# Shaping a minibinder for a DUF4440 protein

Let us begin with a phenylalanine, set among the alanines of a helix in a DUF4440 domain-containing protein from Actinomycetes. That helix, a proline-bearing loop and some nearby strands made up our site.

Here is the target: MTPTADRQCIQNRRIANTSRTLSSRRRRRTNRLEQDMTSHTTTTADAVAVVNAYGKALAAEDRAAIVALYAEDAEIIPENLPSLRSSAAIEAFYIATFNEINMQVTLQVKSAEVHDKFAVVRSEQPVMVTAKADGARIPSYFRELFVLRNTSAGWRICNYMFSQSPGQAETPA

And here is the starting binder, 65 residues in three helices: MTREERIRKAAKEYAKYLKELKKKGMSNRKIMKLANKIAREGADDDDEDLEIAALVALDVMLRRG

A model of the two together, with the target as the first chain:
Amino acid sequence: MTPTADRQCIQNRRIANTSRTLSSRRRRRTNRLEQDMTSHTTTTADAVAVVNAYGKALAAEDRAAIVALYAEDAEIIPENLPSLRSSAAIEAFYIATFNEINMQVTLQVKSAEVHDKFAVVRSEQPVMVTAKADGARIPSYFRELFVLRNTSAGWRICNYMFSQSPGQAETPA
Amino acid sequence: MTREERIRKAAKEYAKYLKELKKKGMSNRKIMKLANKIAREGADDDDEDLEIAALVALDVMLRRG
């Protein structure tokens, strides 16, 4: 039996496949690569548009628009609260949030990646938080992570996590 | 009373209660721990809106210091 010869043949196929994969990444050539970049850019813009629509709805306190951007089985992961699932729980979160604060915000996308039917979008930016109880203005800096799924109805947020950056709210431009 | 009105009313009542706990010397850490314990142990769907309202009100209060 010559297992070494058989392994060498199998490994040569694996090396060729790995080399093809590495060559595709390193060389970054062929019509396939150009099509992948073009498709990624077009699909990426659509996913980013959903994040931008979320930011506008957030600033406008438009609860219905926000909920519509979430997938039906979505999750929100607030910084200091338990994770919430269900459309009803997510809606209650925004009702309660807009009762307590207003946010002056324009989301600033820092990166966006699309892999098949999922997108990962990162944003972070200053946010002016105004407490509705007394009008106090609290300079803040929020970082967001969005995971979106491309459904038959378009891109939808399936997981959203956010947090404040300690100390950066005191770092003016 | 609409769902939104119920949530707003609950948030106001929770904020009042949480302020009283703070006045009595309960630390922010203890208050957050209590609120999260209540939310984790609340399994009744009828109470979820009120629990969320309480947690949001607490979060806003604690972020202000």
């Amino acid at each position: 039996m010559t297992p070494t010869a058989d392994r060498q043949c199998i490994q040569n196929r694996r090396i060729a496949n790995t080399s093809r994969t590495l060559s595709s990444r390193r060389r970054r050539r062929t019509n396939r690569l150009e099509q992948d970049m073009t498709s990624h850019t077009t699909t990426t813009a659509d996913a980013v548009a959903v994040v931008n629509a979320y930011g506008k709805a957030l600033a406008a306190e438009d609860r219905a628009a926000i909920v519509a951007l979430y997938a039906e089985d979505a999750e929100i992961i607030p910084e200091n609260l338990p994770s919430l699932r269900s459309s009803a729980a997510i809606e209650a979160f925004y009702i309660a949030t807009f009762n307590e604060i207003n946010m002056q915000v324009t989301l600033q996308v820092k990166s966006a990646e699309v892999h098949d039917k999922f997108a990962v979008v990162r944003s972070e930016q200053p946010v002016m938080v105004t407490a509705k109880a007394d009008g106090a203005r609290i300079p803040s800096y929020f970082r967001e992570l969005f995971v979106l799924r491309n459904t038959s109805a378009g891109w939808r947020i399936c997981n959203y996590m956010f947090s404040q950056s300690p100390g950066q709210a005191e770092t003016p431009a | 009373m609409t769902r939104e009105e119920r949530i707003r009313k609950a948030a106001k009542e929770y904020a009042k209660y949480l302020k009283e706990l703070k006045k009595k010397g309960m630390s922010n850490r203890k208050i957050m721990k209590l609120a999260n314990k209540i939310a984790r142990e609340g399994a009744d769907d009828d109470d979820e809106d009120l629990e969320i309202a309480a947690l949001v009100a607490l979060d806003v209060m604690l972020r202000r210091g």

Every structure and outcome you will meet was a computed prediction, and none was measured at the bench. Each design was made from, and compared with, the best so far, which I will call the parent. Mutations always refer to the binder.

## 1. E4R

With E4R, predicted binding was sharply reduced. In helix 1, E4 had formed a salt bridge with target R63 and rested against I95. The mutant could not be placed reliably, plausibly because arginine turned that attraction into repulsion.

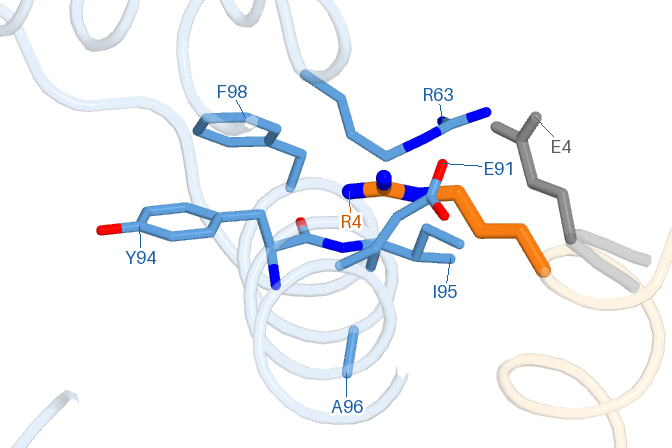
E4R near target R63 and I95, with the old side chain gray, the new one orange and target residues blue. The close-ups each come from a single predicted structure, whose polar contacts are dashed; the description keeps to bonds found in a majority of the models.

## 2. R8K/A15S/L50V

R8K/A15S/L50V ranked higher and became the parent. Lysine lay against target N99 as arginine had, S15 brushed target E100, and position 50 still had no lasting contact. These small differences left the gain unexplained.

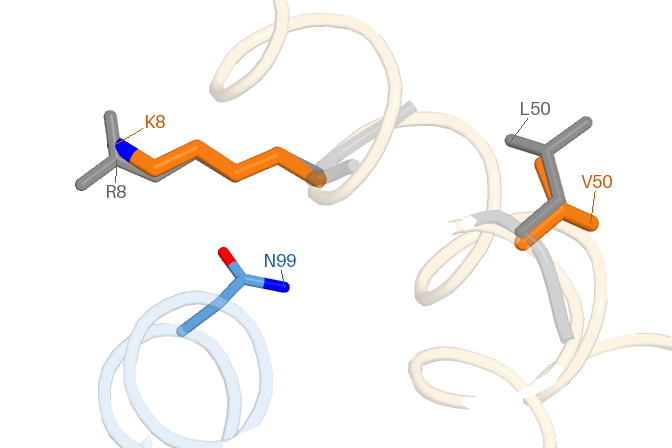
R8K and L50V, with target N99.

## 3. D49T/L55M/V56A

D49T/L55M/V56A badly underperformed in silico. Along helix 3, D49 had grazed target A92, L55 had met target L81 and P82, and V56 had covered target F93, A96 and T97. No dependable pose remained, perhaps because neighboring hydrophobic contacts were disturbed together.

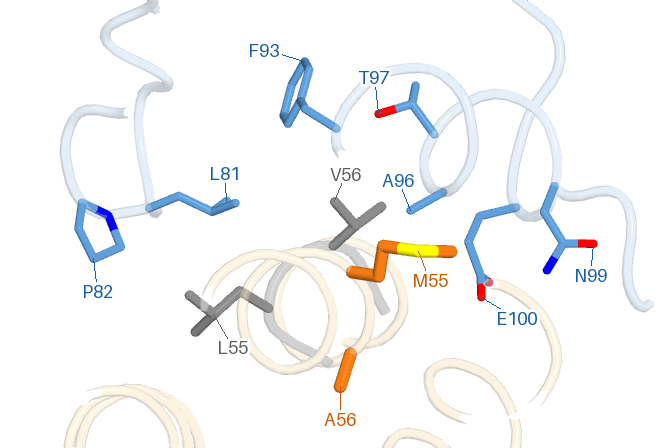
V56A and L55M near target L81, P82 and F93.

## 4. R3E/M32A/D46G

After R3E/M32A/D46G, predicted affinity fell. R3 had hydrogen-bonded to the target's A88 backbone and paired with its E91; glutamate did neither. A32 gave up methionine's contact with target N80, while loop position 46 stayed uninvolved. The binder shifted, and its D59 lost a hydrogen bond to target N80.

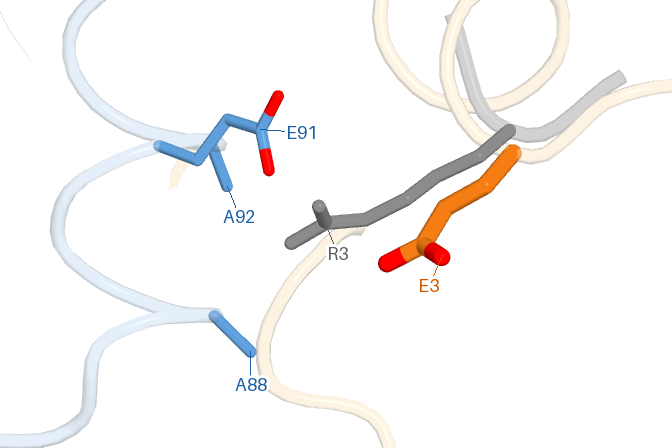
R3E beside target A88, E91 and A92.

## 5. Y17M/G42E/E51M

Y17M/G42E/E51M was superior by the score and was carried forward. Only M51 reached the target, lightly touching L84, and binder R63 stopped leaning on target Q164. Removing an acid near a leucine may have helped, but no single mutation could take the credit.

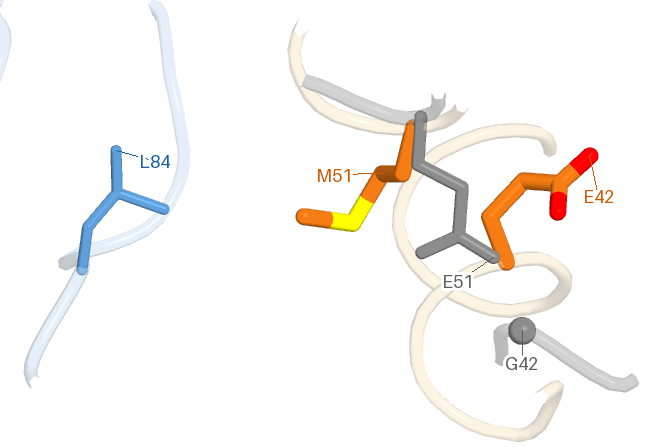
E51M and G42E, with target L84.

## 6. E4R/A11L/N28E

E4R/A11L/N28E ranked far lower. A11 had only skimmed target N99 and E100, and N28 had no steady partner, whereas E4 had paired with target R63. No trustworthy pose emerged, something E4R had already caused on its own.

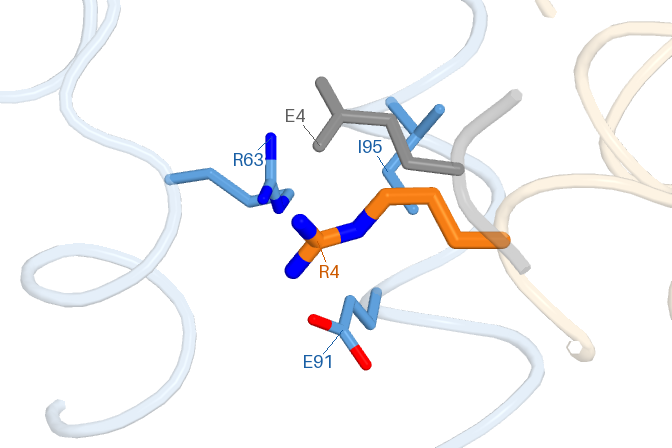
E4R with target R63, E91 and I95.

## 7. E4D/K8T/A53W

With E4D/K8T/A53W, predicted affinity fell steeply, and the binder's placement became uncertain. Aspartate shortened the acid that had reached target R63, threonine replaced the lysine on target N99, and tryptophan added bulk beside target A96. Lost reach and crowding were both plausible causes.

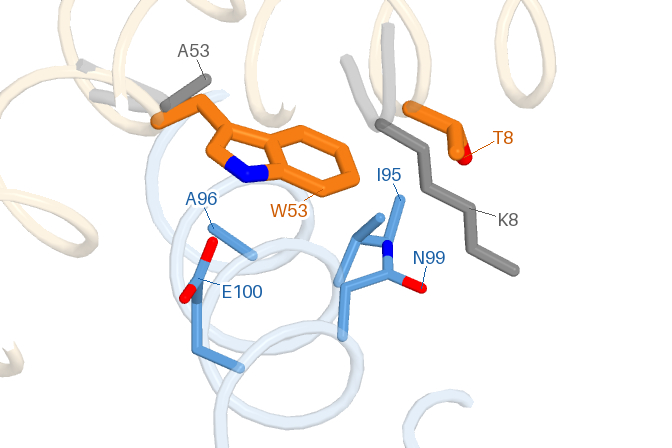
A53W and K8T near target A96 and N99.

## 8. I7Y/A53F/R64K

I7Y/A53F/R64K was inferior by the score. F53 reached target A96 and N99, and K64 kept the salt bridge to target D134 while adding A136 and I138. But look at helix 1: Y7 lost isoleucine's seat on target A92, I95 and A96, and R3 released target A88 and E91. Those losses apparently outweighed the gains.

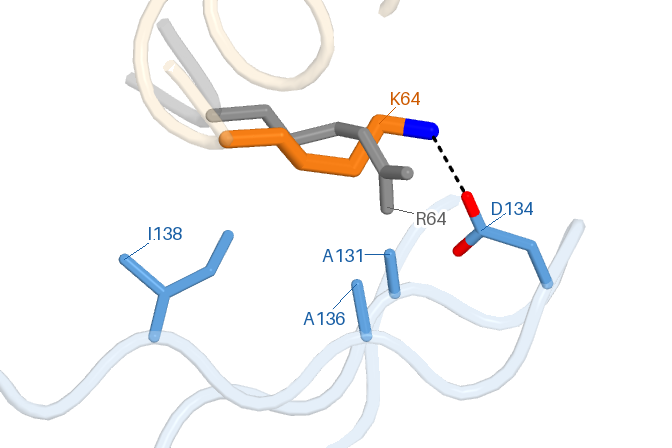
R64K among target A131, D134, A136 and I138.

## 9. K8R/K30E/M51Y

K8R/K30E/M51Y reduced predicted binding. R8 stayed on target N99 but brought positive charge close to target R63. Y51 merely grazed target P82 and L84, and E30 found no partner. Elsewhere, hydrogen bonds to target N80 and Q164 disappeared, which may have contributed.

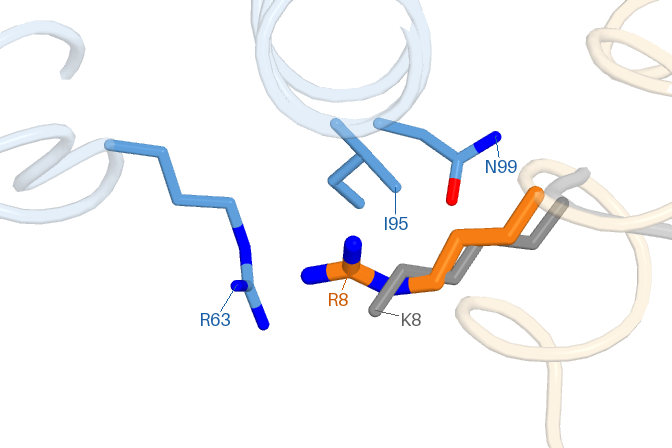
K8R with target R63, I95 and N99.

## 10. I7Y

I7Y, now alone, ranked far below the parent. Isoleucine had nestled among target A92, I95 and A96; with tyrosine, no convincing complex formed. The likely reading is that this nonpolar patch could not accommodate a large ring with a polar tip.

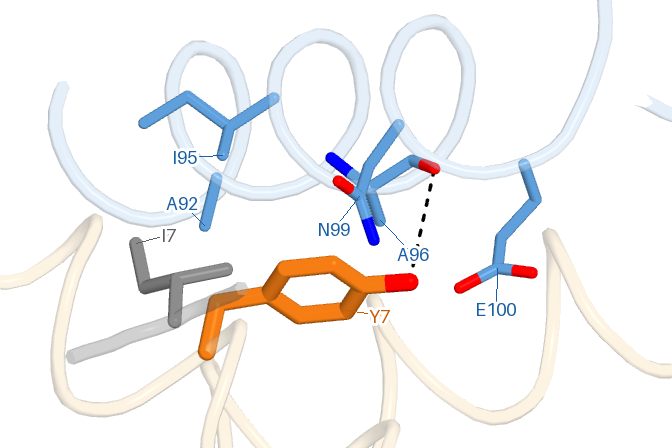
I7Y beside target A92, I95 and A96.

## 11. M51K

M51K improved predicted binding and was kept. Curiously, the light touch on target L84 vanished, and lysine made no stable contact. Elsewhere, K8 gained a backbone hydrogen bond with target N99, and A11 settled against target E100 as V60 left it. The benefit may have been indirect, through overall charge or helix positioning.

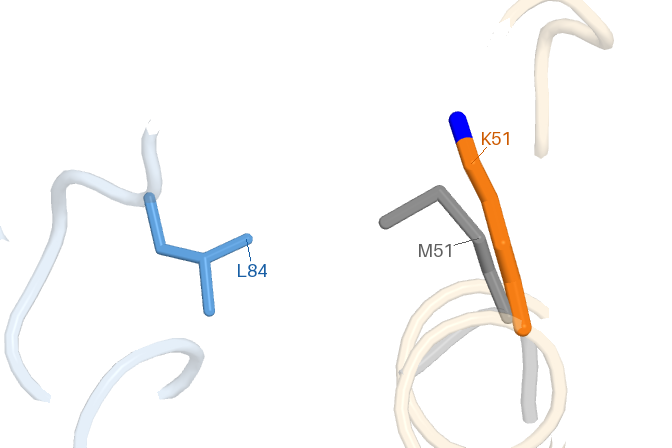
M51K near target L84.

## 12. A11L

A11L left predicted binding essentially unchanged. Alanine had touched target E100, and leucine also reached A96 and N99. The binder shifted, bringing its M32 and N36 onto target L81 but giving up polar bonds to target E91, N99 and E100. The exchange seemed to cancel out, and the parent stayed.

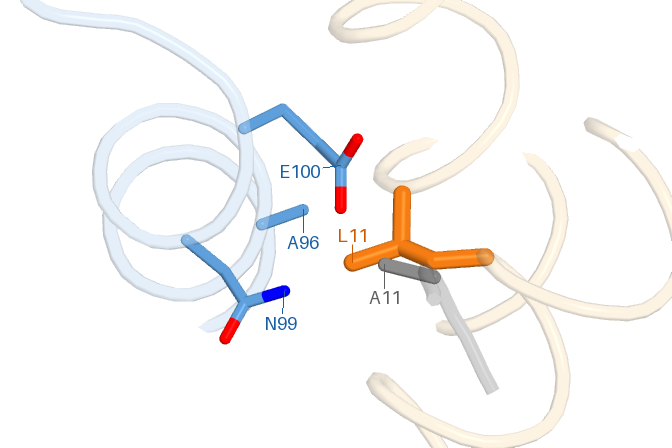
A11L with target A96, N99 and E100.

## 13. K8P/V60L/R63K

K8P/V60L/R63K underperformed heavily in silico. Proline, which tends to break helices, kept just a trace of lysine's contact with target N99, and the pose moved. L60 still met target I101. Binder K63 touched target Q164 but lacked arginine's hydrogen bond there, its salt bridge to E79 and its contact with F142.

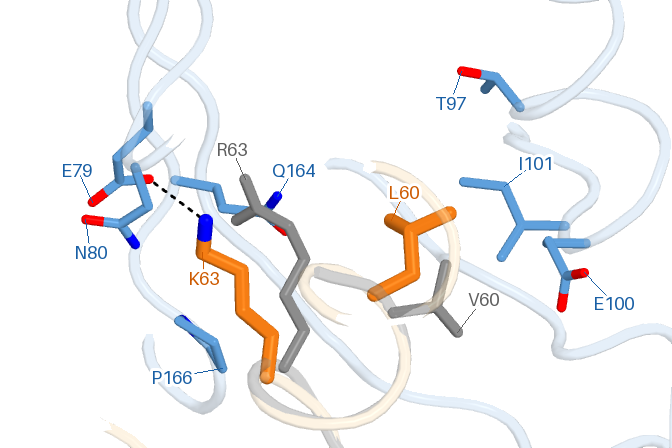
R63K and V60L near target E79, I101 and Q164.

## 14. K8E/I52T/D59G

For K8E/I52T/D59G, predicted affinity dropped a long way, leaving no credible pose. K8 had engaged target I95 and N99, I52 the target's hydrophobic L84, A89, A92 and F93, and D59 target N80 and L81. Charge reversal, added polarity or a helix-loosening glycine could each have hurt.

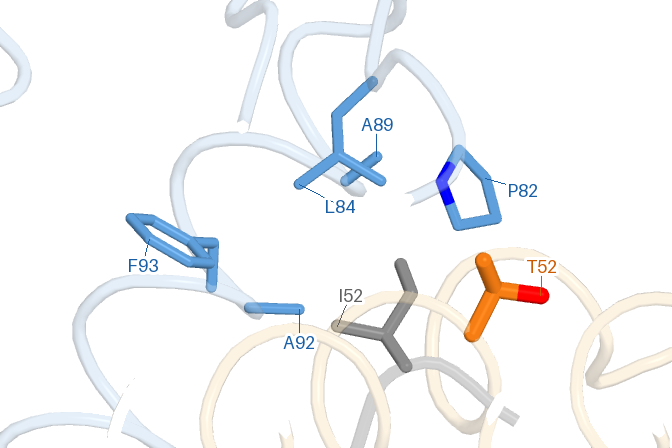
I52T among target L84, A89, A92 and F93.

## 15. I7D

I7D was far inferior by the score, with no reliable placement. Aspartate presumably paid dearly for shedding water against target A92, I95 and A96. Together with I7Y, this suggested a patch suited to a compact hydrocarbon side chain.

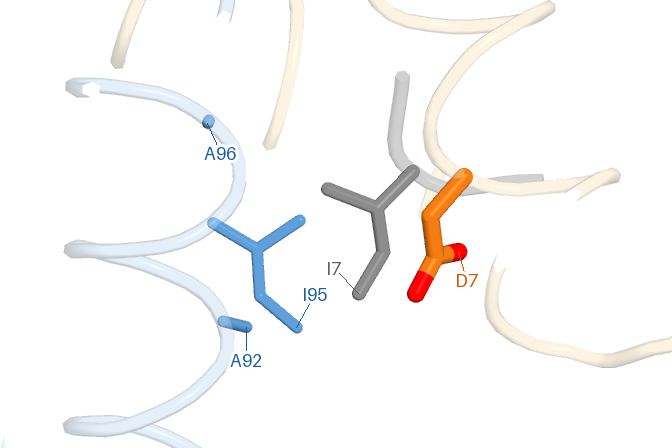
I7D near target A92, I95 and A96.

## 16. A11L/V56A/R64M

A11L/V56A/R64M outperformed the parent in silico and replaced it. In a shifted pose, L11 spread from target E100 onto A96 and N99. A56 kept target F93 but exchanged A96 and T97 for P78. M64 gave up the salt bridge to target D134 and lay against V129 and I138.

Remember that A11L alone was neutral, and V56A appeared in a much poorer design. Their value probably depended on their company, with the smaller residue perhaps letting helix 3 settle differently.

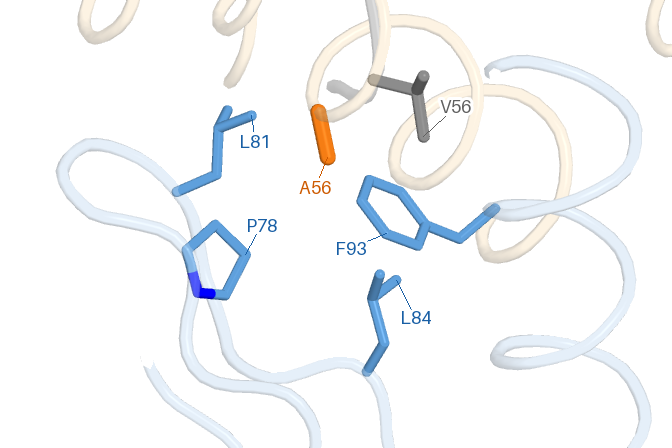
V56A with target P78, L81, L84 and F93.

## 17. R29S/A53M/A56V

With R29S/A53M/A56V, predicted binding was greatly reduced. S29 lost a faint contact with target N80, M53 exchanged target F93 for A96, and V56 returned to target A96 and T97. Binder I7, D49 and A57 also lost contacts on that helix, as though the added bulk had wedged the surfaces apart.

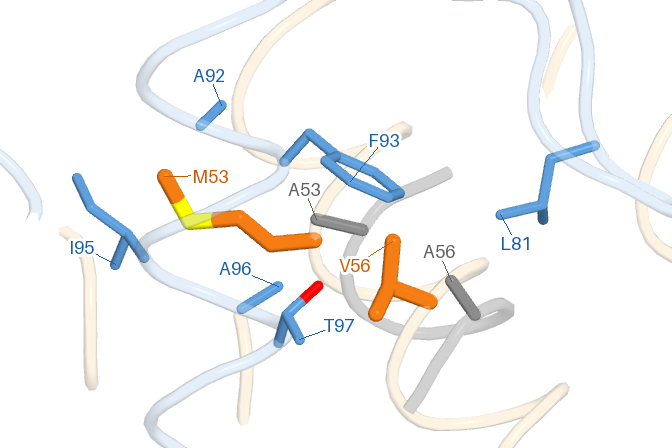
A53M and A56V near target A92, F93, A96 and T97.

## 18. K8R

K8R ranked about level with the parent and was not adopted. Lysine had rested on target N99, which arginine only brushed. Either long, basic side chain seemed acceptable in this setting.

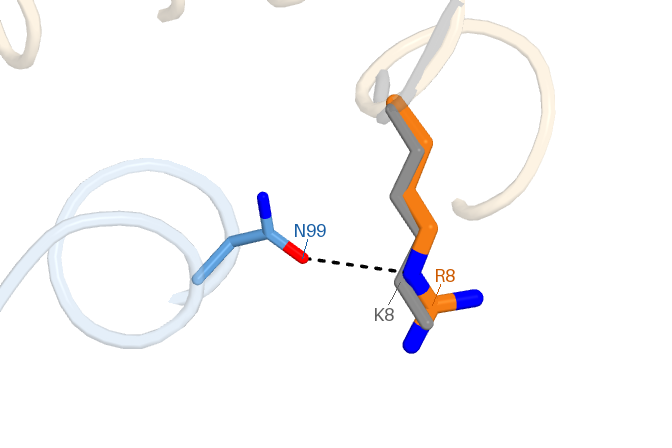
K8R beside target N99.

## 19. N28E

After N28E, predicted affinity held roughly steady, so the parent remained. Asparagine had made no lasting contact, while glutamate hydrogen-bonded to target N80, and binder A53 gained target L84. The new bond may simply have replaced bonds to water.

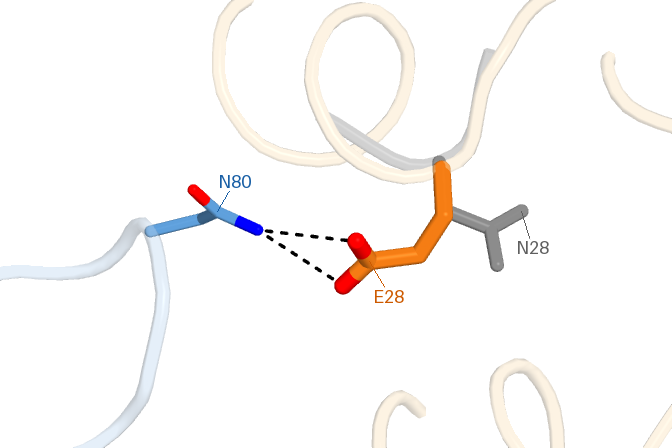
N28E beside target N80.

## What the predictions favored

The best was design 16, which ranked far above the start and carried R8K/A11L/A15S/Y17M/G42E/L50V/E51K/V56A/R64M, with a confidently predicted interface.

Here is its sequence: MTREERIKKALKEYSKMLKELKKKGMSNRKIMKLANKIAREEADDDDEDVKIAALAALDVMLRMG

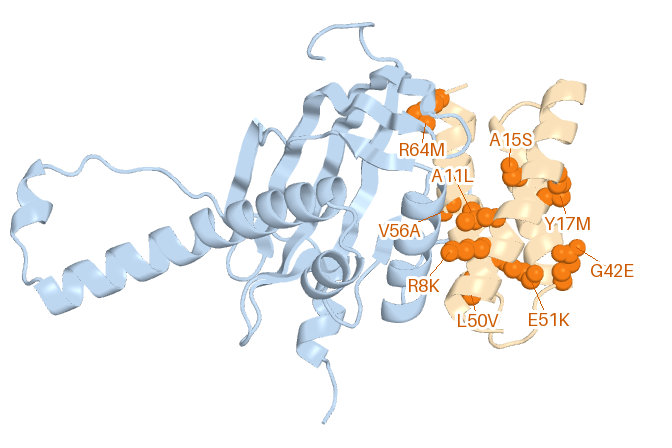
The final complex, with the target pale blue, the binder pale orange and side chains that differ from the start as orange spheres.

So what did this target want? On helix 1, the predictions favored glutamate at position 4, facing target R63, and isoleucine at 7, on target A92, I95 and A96. Single mutations supported both. R3 and a long basic residue at 8 flanked them, with leucine tolerated at 11.

On helix 3, the evidence came mostly from combinations. It favored alanines at 53 and 56 against target F93, the phenylalanine we began with, and hydrophobic I52 and L55 along the target's L81–L84 loop. Farther on, binder R63 paired with target E79, while nonpolar V60, M61 and M64 covered the target's strands. Lysine at 51 helped without a direct contact.

The predictions argued against arginine at 4 and tyrosine or aspartate at 7. Less directly, they disfavored bulk at 53, polarity at 52, and proline or glycine within the contacting helices. Extra contacts were no guarantee of a higher rank, especially when existing ones were lost to make them.